Scientist: A phenylalanine sits between a helix face and an exposed strand edge on our target, a putative endonuclease from Flavobacteriaceae.

The target sequence is: MDAVHLYPNLMALPYSVYILKCSNGQFYTGFSANLSQRLKAHAKGEVSFTRDKLPIELVHVSKFANKLRAYDFERYLKTGSGIAFRNKRLV

The starting minibinder is: MKIIRVEDDIFIILYDNIEEVEELLEKYGGIEYINIFEHKEFGEGILVMFKFKGKKYVLIFFKSNPKLKELSKEEYEEIVEEQKEKIEILEKLQ

A model of the two together, with the target as the first chain:
């Protein structure tokens, strides 16, 4: 049971940066303004990076009020230093 | 609800039920960031960053239990220190 479904009022902030752990141990970092819908798309095999790596596990969610801050965090997490930070603190 | 001020703008809050958290956050408004995380010793935590009267604050919520209630100030400081890198990165993005 993931945290997005447990706390609907707390998870009402509109923009999510999330991390999935794939079946092969790789991580996928993404952004969404509708996380529930985006997770369904991953599970249905509609996202190419994760399609051949199912099942996936949601291991991190950050919720933001500001879209640009969410994009900046996603971009940071995809850098070398952001990947190290992710591995150390987020997953 | 037990409120521990760890630093001038950083608090640990031990709640008995999730509705207390929701009510507290509705009262202050200005929520900028929420992250739900798993602490290896204390279970699920909720990190909230918000702005109130022009100043930014960090709240770290855990569900109250005897282990958490018995912690020393120094142990609460260790919990905050574990979150500091995340807090600092998020503050730079603002």
């Amino acid at each position: 049971m993931d945290a997005v479904h447990l706390y609907p009022n707390l998870m009402a902030l509109p923009y999510s940066v999330y991390i999935l752990k794939c079946s092969n141990g790789q991580f996928y970092t993404g952004f969404s303004a509708n996380l529930s819908q985006r997770l369904k798309a991953h599970a249905k095999g509609e996202v190419s990076f994760t399609r051949d790596k199912l099942p996936i596990e949601l291991v991190h969610v950050s919720k933001f009020a500001n879209k640009l801050r969410a994009y900046d965090f996603e971009r940071y997490l995809k850098t070398g230093s952001g990947i190290a930070f992710r591995n150390k603190r987020l997953v | 609800m037990k409120i521990i001020r760890v630093e001038d703008d950083i608090f640990i809050i031990l709640y008995d039920n999730i509705e207390e958290v929701e009510e507290l956050l509705e009262k202050y408004g200005g929520i900028e960031y929420i992250n739900i995380f798993e602490h290896k010793e204390f279970g699920e935590g909720i990190l909230v960053m918000f702005k109130f009267k022009g100043k930014k604050y960090v709240l770290i919520f855990f569900k109250s239990n005897p282990k958490l209630k018995e912690l020393s100030k120094e142990e609460y400081e260790e919990i905050v220190e574990e979150q500091k890198e995340k807090i600092e990165i998020l503050e730079k993005l603002q």

How do they meet?

Colleague: All structures and binding outcomes here are computed from a model's assessment of the interface, not measured. The binder's third strand pairs with the target's strand from Val61 to Ala65. Its first helix lies against the target loop carrying Tyr7 and Leu10, while its third helix and tail cover that phenylalanine, target Phe73.

Scientist: The first trial changes binder isoleucine 31 to tryptophan, tyrosine 33 to threonine, glutamate 85 to tyrosine and leucine 93 to tyrosine. What do the originals touch?

Colleague: In order, target Leu13; Ser62 and Phe64; Phe85 and Arg89; and Arg69, Asp72 and Phe73. The calculation disfavors the set. Despite new hydrogen bonds along the strand, Tyr33's bond to target Ser62, Leu93's backbone bond and Glu85's salt bridge disappear, which may outweigh the gains.

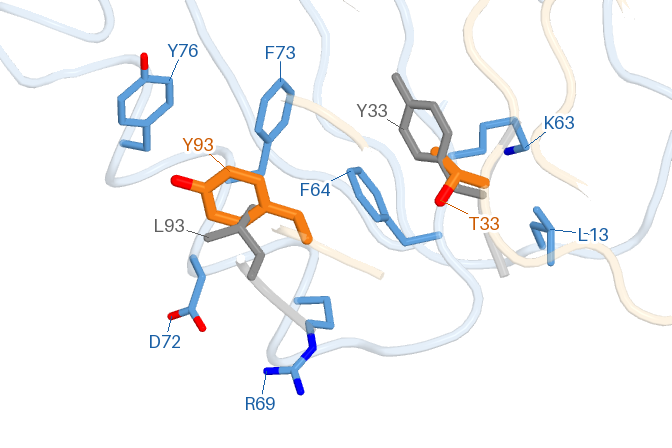
Leucine 93 to tyrosine and tyrosine 33 to threonine, old side chains gray and new orange, with target Phe64, Phe73 and Tyr76 in blue. Dashes in these pictures mark polar contacts in a single prediction; the description keeps to bonds found in a majority of the models.

Scientist: What about leucine 25 to isoleucine, tyrosine 33 to phenylalanine, glutamate 82 to aspartate and glutamate 85 to arginine?

Colleague: Leu25 grazes target Leu10, Tyr33 bonds to target Ser62, and both glutamates lie by target Arg89. This is strongly disfavored, and no reliable complex emerges. Removing the hydroxyl and facing arginine with arginine could both contribute.

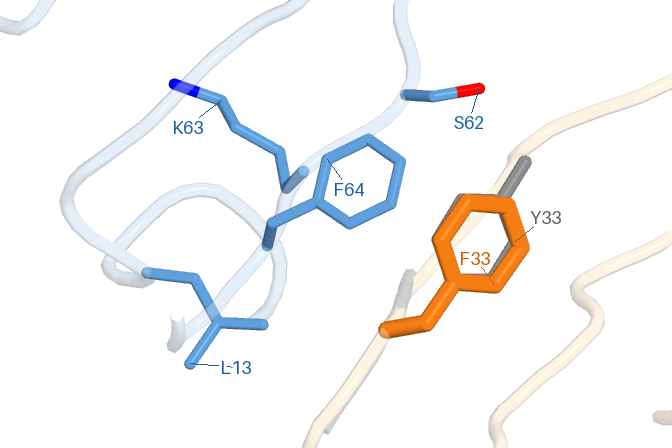
Tyrosine 33 to phenylalanine, beside target Ser62 and Phe64.

Scientist: And leucine 93 to isoleucine alone, where the leucine rests against target Asp72 and Phe73?

Colleague: It is neither favored nor disfavored, so leucine stays. Ile93 still reaches target Phe73, suggesting that a similarly sized hydrophobic group serves.

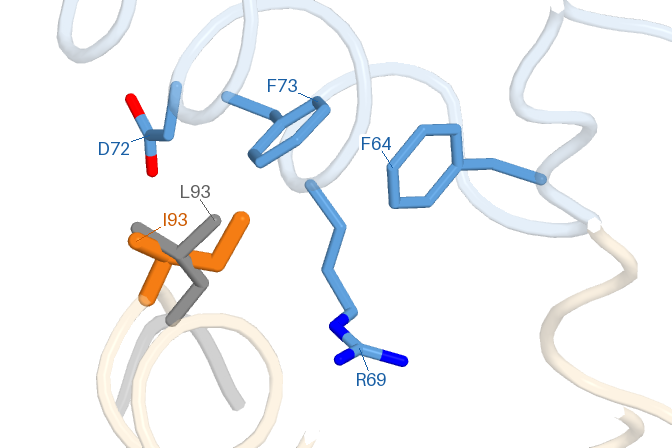
Leucine 93 to isoleucine, near target Asp72 and Phe73.

Scientist: Next come isoleucine 31 to methionine, glutamate 32 to leucine, asparagine 35 to isoleucine and glutamate 82 to asparagine.

Colleague: Ile31 touches target Leu13, Glu32 and Asn35 bond to the target backbone at Ala65 and Val61, and Glu82 brushes target Arg89. The calculation heavily disfavors this and cannot place the binder confidently. The pairing strand may need its polar side chains.

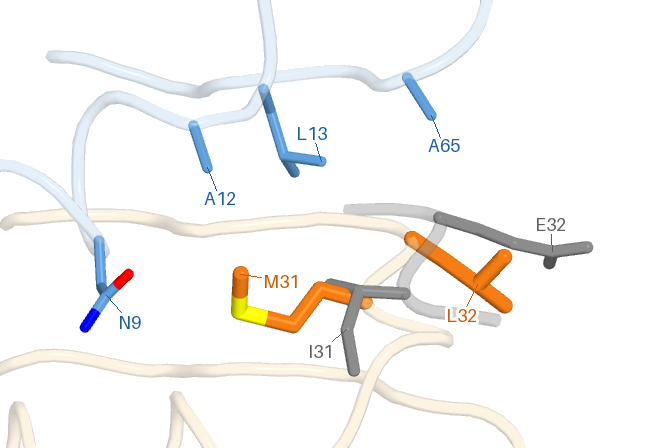
Glutamate 32 to leucine and isoleucine 31 to methionine, with target Leu13 and Ala65.

Scientist: How about glutamate 44 to aspartate, glutamate 82 to glycine, glutamate 85 to aspartate and leucine 90 to glutamate?

Colleague: Glu44 bonds to target Tyr7, the other glutamates face target Arg89, and binder Leu90 sits against target Phe64 and Phe73. The combination is sharply disfavored, with no dependable docking. A charge among aromatic rings is probably costly, and glycine may loosen the helix.

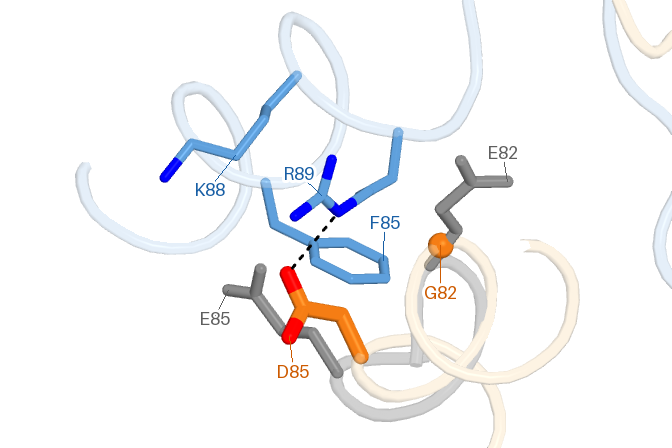
Glutamate 85 to aspartate and glutamate 82 to glycine, near target Phe85, Lys88 and Arg89.

Scientist: Suppose we take tyrosine 33 to lysine, glutamate 44 to valine, glutamate 82 to serine and glutamine 94 to lysine?

Colleague: The originals meet target Ser62 and Phe64, Tyr7, Arg89 (faintly) and Arg69, respectively. This trial is disfavored by a wide margin, and the binder's placement is uncertain. Lost hydrogen bonds and positive charge near target Arg69 are plausible causes.

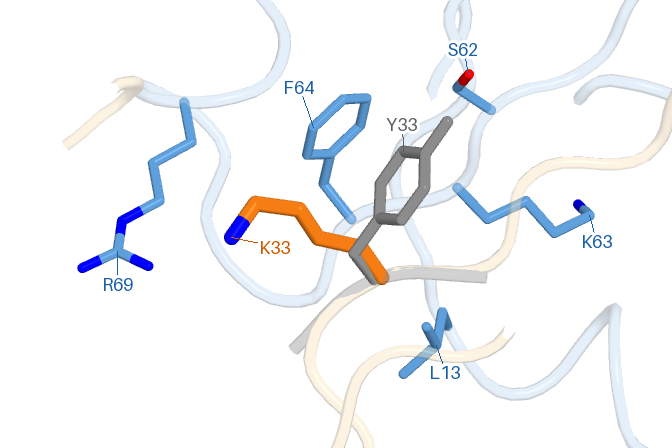
Tyrosine 33 to lysine, with target Ser62, Phe64 and Arg69.

Scientist: What of binder leucine 90 to isoleucine, at the contact with target Phe64 and Phe73?

Colleague: The calculation favors it, and it becomes the working design. Ile90 keeps both rings and adds a backbone hydrogen bond to target Arg69, which also forms a salt bridge with binder Glu32. Binder Leu93 loses its own bond to that arginine but now packs against it and target Phe64. The branched shape may seat the helix end better.

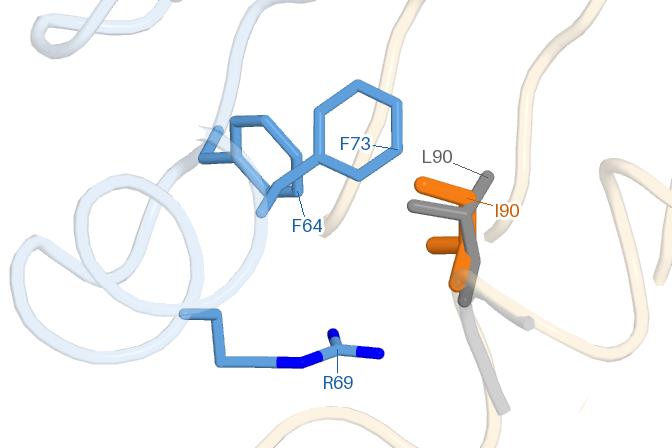
Leucine 90 to isoleucine, among target Phe64, Arg69 and Phe73.

Scientist: Then methionine 49 to isoleucine, lysine 86 to histidine and glutamate 91 to leucine?

Colleague: Met49 has no consistent partner, Lys86 leans on target Phe85, and Glu91 skims target Arg69. The trio is favored and carried forward, although binder Glu85 loses its salt bridge. Only His86 steadily touches the target, still at Phe85. Its ring may suit that neighbor, but the contacts do not single out a cause.

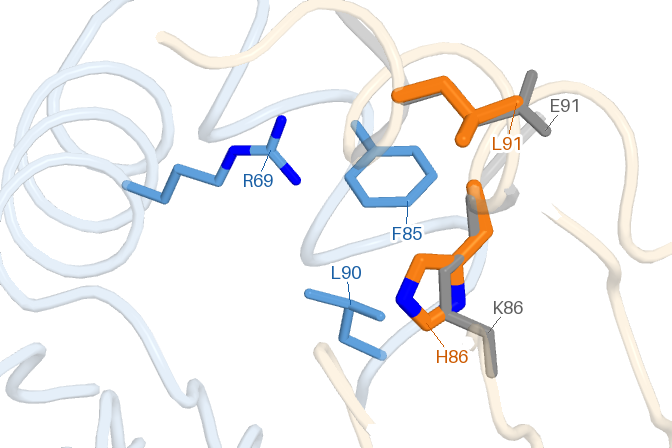
Lysine 86 to histidine and glutamate 91 to leucine, with target Arg69 and Phe85.

Scientist: Now isoleucine 31 to glutamate, tyrosine 33 to histidine and lysine 56 to aspartate.

Colleague: Ile31 meets target Leu13, Tyr33 meets target Ser62 and Phe64, and Lys56 sits near the like charge of target Arg69. The calculation strongly disfavors these changes. Glu31 puts a charge against the leucine, and His33 bonds to the target's Lys63 backbone instead of Ser62. Either might outweigh relieving the repulsion.

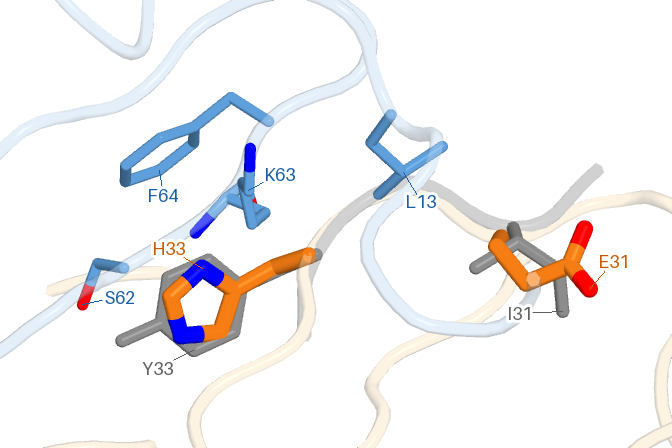
Tyrosine 33 to histidine and isoleucine 31 to glutamate, beside target Leu13, Ser62 and Lys63.

Scientist: What happens with isoleucine 34 to proline, isoleucine 89 to methionine and glutamine 94 to tyrosine?

Colleague: Ile34 pairs backbones with target Lys63, Ile89 touches target Phe73, Tyr76 and Phe85, and Gln94's backbone now bonds to target Asp72. The result is heavily disfavored, without a trustworthy arrangement. Proline lacks an amide hydrogen, so it probably disrupts strand pairing.

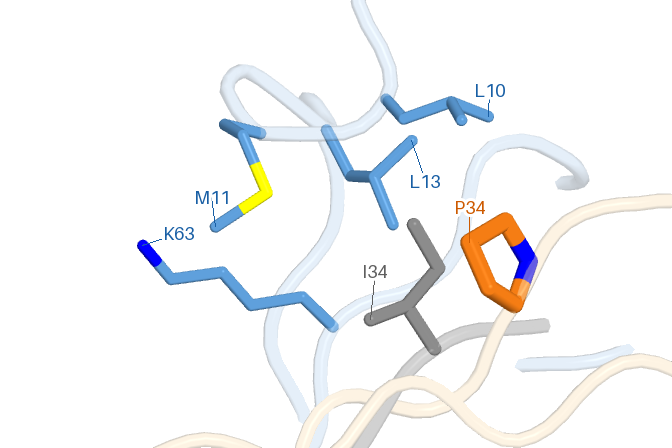
Isoleucine 34 to proline, near target Met11, Leu13 and Lys63.

Scientist: And glutamate 38 to glutamine, isoleucine 89 to serine, leucine 93 to glutamate and glutamine 94 to methionine?

Colleague: Glu38 has no regular contact, Ile89 and Leu93 cover the target's aromatic patch, and Gln94 holds target Asp72. This is greatly disfavored. Ser89 scarcely reaches the rings, and positions 93 and 94 disengage, consistent with losing hydrophobic cover.

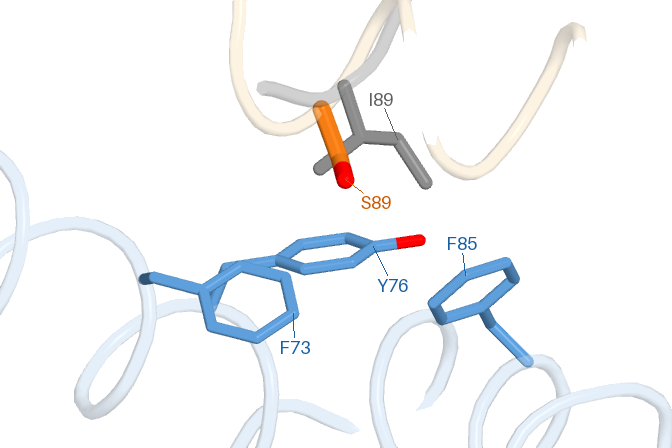
Isoleucine 89 to serine, facing target Phe73, Tyr76 and Phe85.

Scientist: Consider isoleucine 18 to glutamate, glutamate 22 to leucine, histidine 86 to phenylalanine and isoleucine 90 to leucine.

Colleague: The first pair covers target Tyr7, Asn9 and Leu10, the second target Phe85, Phe64 and Phe73. The calculation disfavors this severely. Phe86 gains contacts, but binder Leu90 misses target Phe73, Glu18 shifts to target Leu6, and binder Glu44 releases target Tyr7. The hold on the loop seems disturbed.

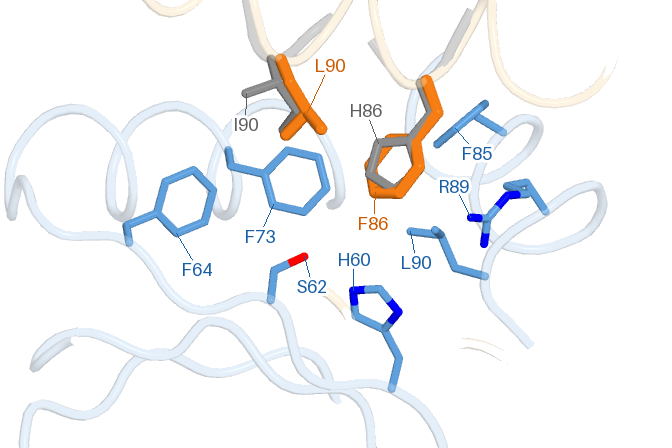
Histidine 86 to phenylalanine and isoleucine 90 to leucine, with target Phe64, Phe73 and Phe85.

Scientist: What about glutamate 22 to threonine, tyrosine 33 to glycine, glutamate 38 to tyrosine and isoleucine 89 to phenylalanine?

Colleague: Glu22 touches the target loop, Tyr33 its strand and Ile89 its aromatic patch, while Glu38 is unengaged. These are strongly disfavored, leaving no convincing complex. Glycine may destabilize the strand, and phenylalanine may crowd the patch.

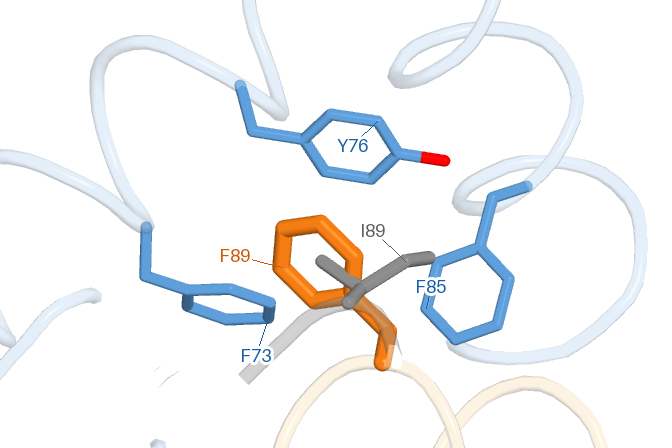
Isoleucine 89 to phenylalanine, by target Phe73, Tyr76 and Phe85.

Scientist: Next are glutamate 19 to proline, glutamate 22 to lysine and isoleucine 31 to threonine.

Colleague: Glu19 lacks a steady partner, Glu22 lies on target Asn9 and Leu10, and Ile31 on target Leu13. The calculation is indifferent, so the working design stands. Lys22 pulls back and binder Glu44 loses target Tyr7, while Thr31 touches target Met11 and Leu13. These peripheral contacts appear exchangeable.

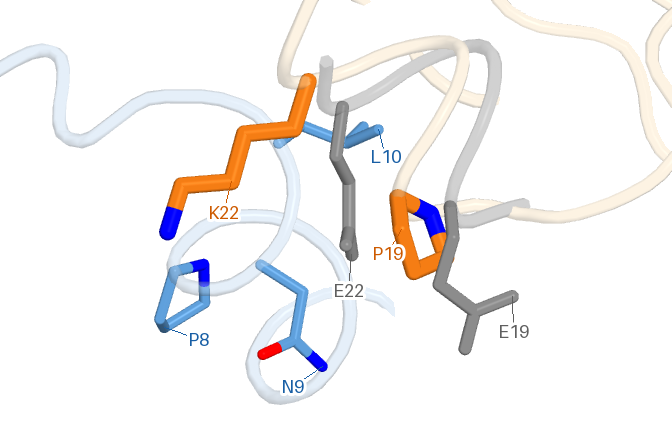
Glutamate 22 to lysine and glutamate 19 to proline, near target Pro8, Asn9 and Leu10.

Scientist: How do isoleucine 34 to valine, asparagine 35 to glutamate and phenylalanine 50 to alanine fare?

Colleague: Ile34 and Asn35 bond to the target backbone at Lys63 and Val61; Phe50 has no lasting target contact. The set is sharply disfavored. Val34 preserves the pairing, but Glu35 trades its bond for a salt bridge to target Arg89, and binder Glu32 and Leu93 lose target Arg69. Alanine might also weaken the binder's fold.

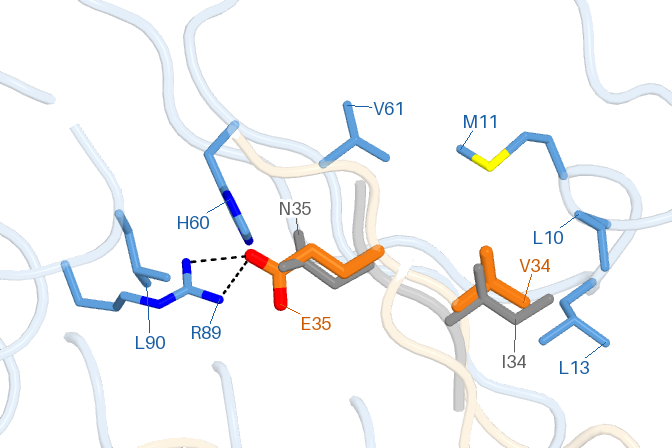
Isoleucine 34 to valine and asparagine 35 to glutamate, with target Leu13, Val61 and Arg89.

Scientist: And leucine 93 to tryptophan alone? The leucine now touches target Phe64, Arg69, Asp72 and Phe73.

Colleague: That is heavily disfavored by the calculation. Of those partners Trp93 retains only Asp72, and binder Gln94 loses its backbone bond. The large ring probably cannot fit where leucine does.

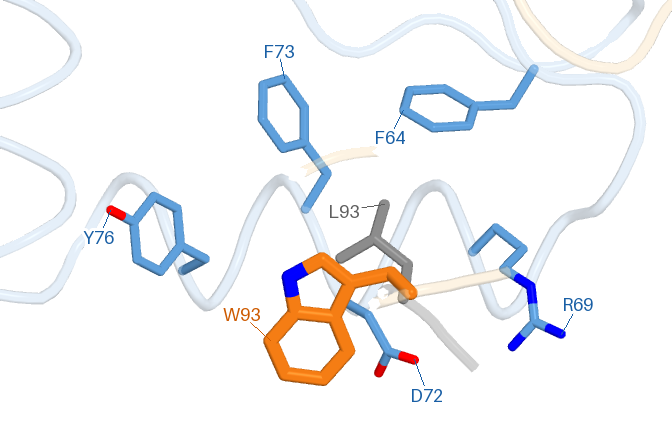
Leucine 93 to tryptophan, beside target Phe64, Arg69, Asp72 and Phe73.

Scientist: What of phenylalanine 50 to leucine, away from the interface?

Colleague: Neither version is favored, so phenylalanine remains. Leu50 also stays clear of the target, and may be bulky enough to support the fold.

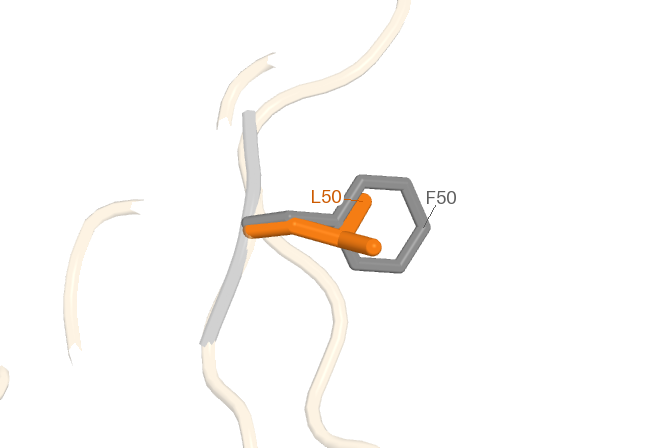
Phenylalanine 50 to leucine, with no target residue close enough to draw.

Scientist: Then tyrosine 28 to leucine, isoleucine 31 to valine, isoleucine 36 to valine and lysine 73 to phenylalanine?

Colleague: Ile31 touches target Leu13 and Ile36 target Tyr7 and Met11; the other two have no stable contact. The calculation favors this set, and all four are kept. Val36 meets target Ala3 and Met11, Val31 just brushes target Leu13 and Ala65, and binder Leu28 and Phe73 stay off the interface. The contacts do not explain the gain.

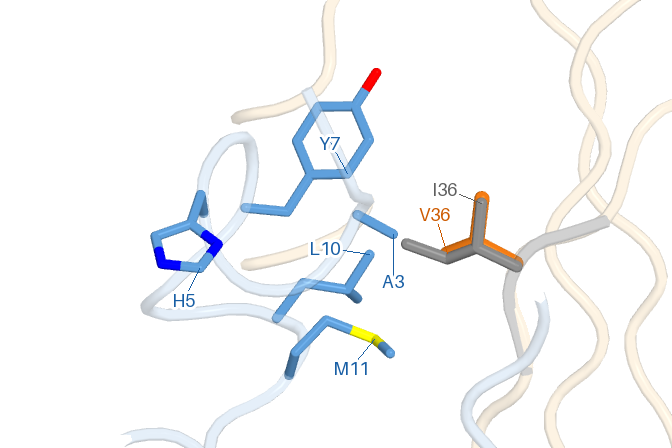
Isoleucine 36 to valine, near target Ala3, Tyr7 and Met11.

Scientist: Which design comes out best overall?

Colleague: The one carrying binder Leu28, Val31, Val36, Ile49, Phe73, His86, Ile90 and Leu91. It is strongly favored over the start, with a confidently predicted interface.

Its sequence is: MKIIRVEDDIFIILYDNIEEVEELLEKLGGVEYINVFEHKEFGEGILVIFKFKGKKYVLIFFKSNPKLKELSFEEYEEIVEEQKEHIEIILKLQ

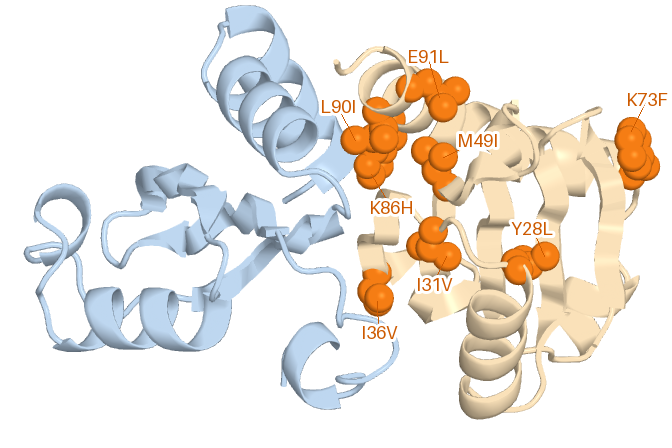
The final complex, target pale blue and binder pale orange, with side chains that differ from the start as orange spheres.

Scientist: So what does this target want from a binder?

Colleague: The predictions favor a paired strand beside a closely fitted hydrophobic patch. On the binder's strand, that means Tyr33 with its hydroxyl on target Ser62, a hydrophobic residue at 34 with its backbone free to pair, Asn35 bonding to target Val61, and Glu32 facing target Arg69. Over the rings around target Phe73, they favor medium aliphatic side chains: isoleucine at binder positions 89 and 90, and leucine or isoleucine at 93. Binder Ile18, Val36 and Ile46 add nonpolar cover near the target's amino terminus.

They disfavor charges at hydrophobic contacts, large rings at 89 or 93, and proline or glycine in the pairing strand. The preferences for isoleucine at 90 and against tryptophan at 93 rest on single changes; most of the others are inferred from grouped changes and are less certain.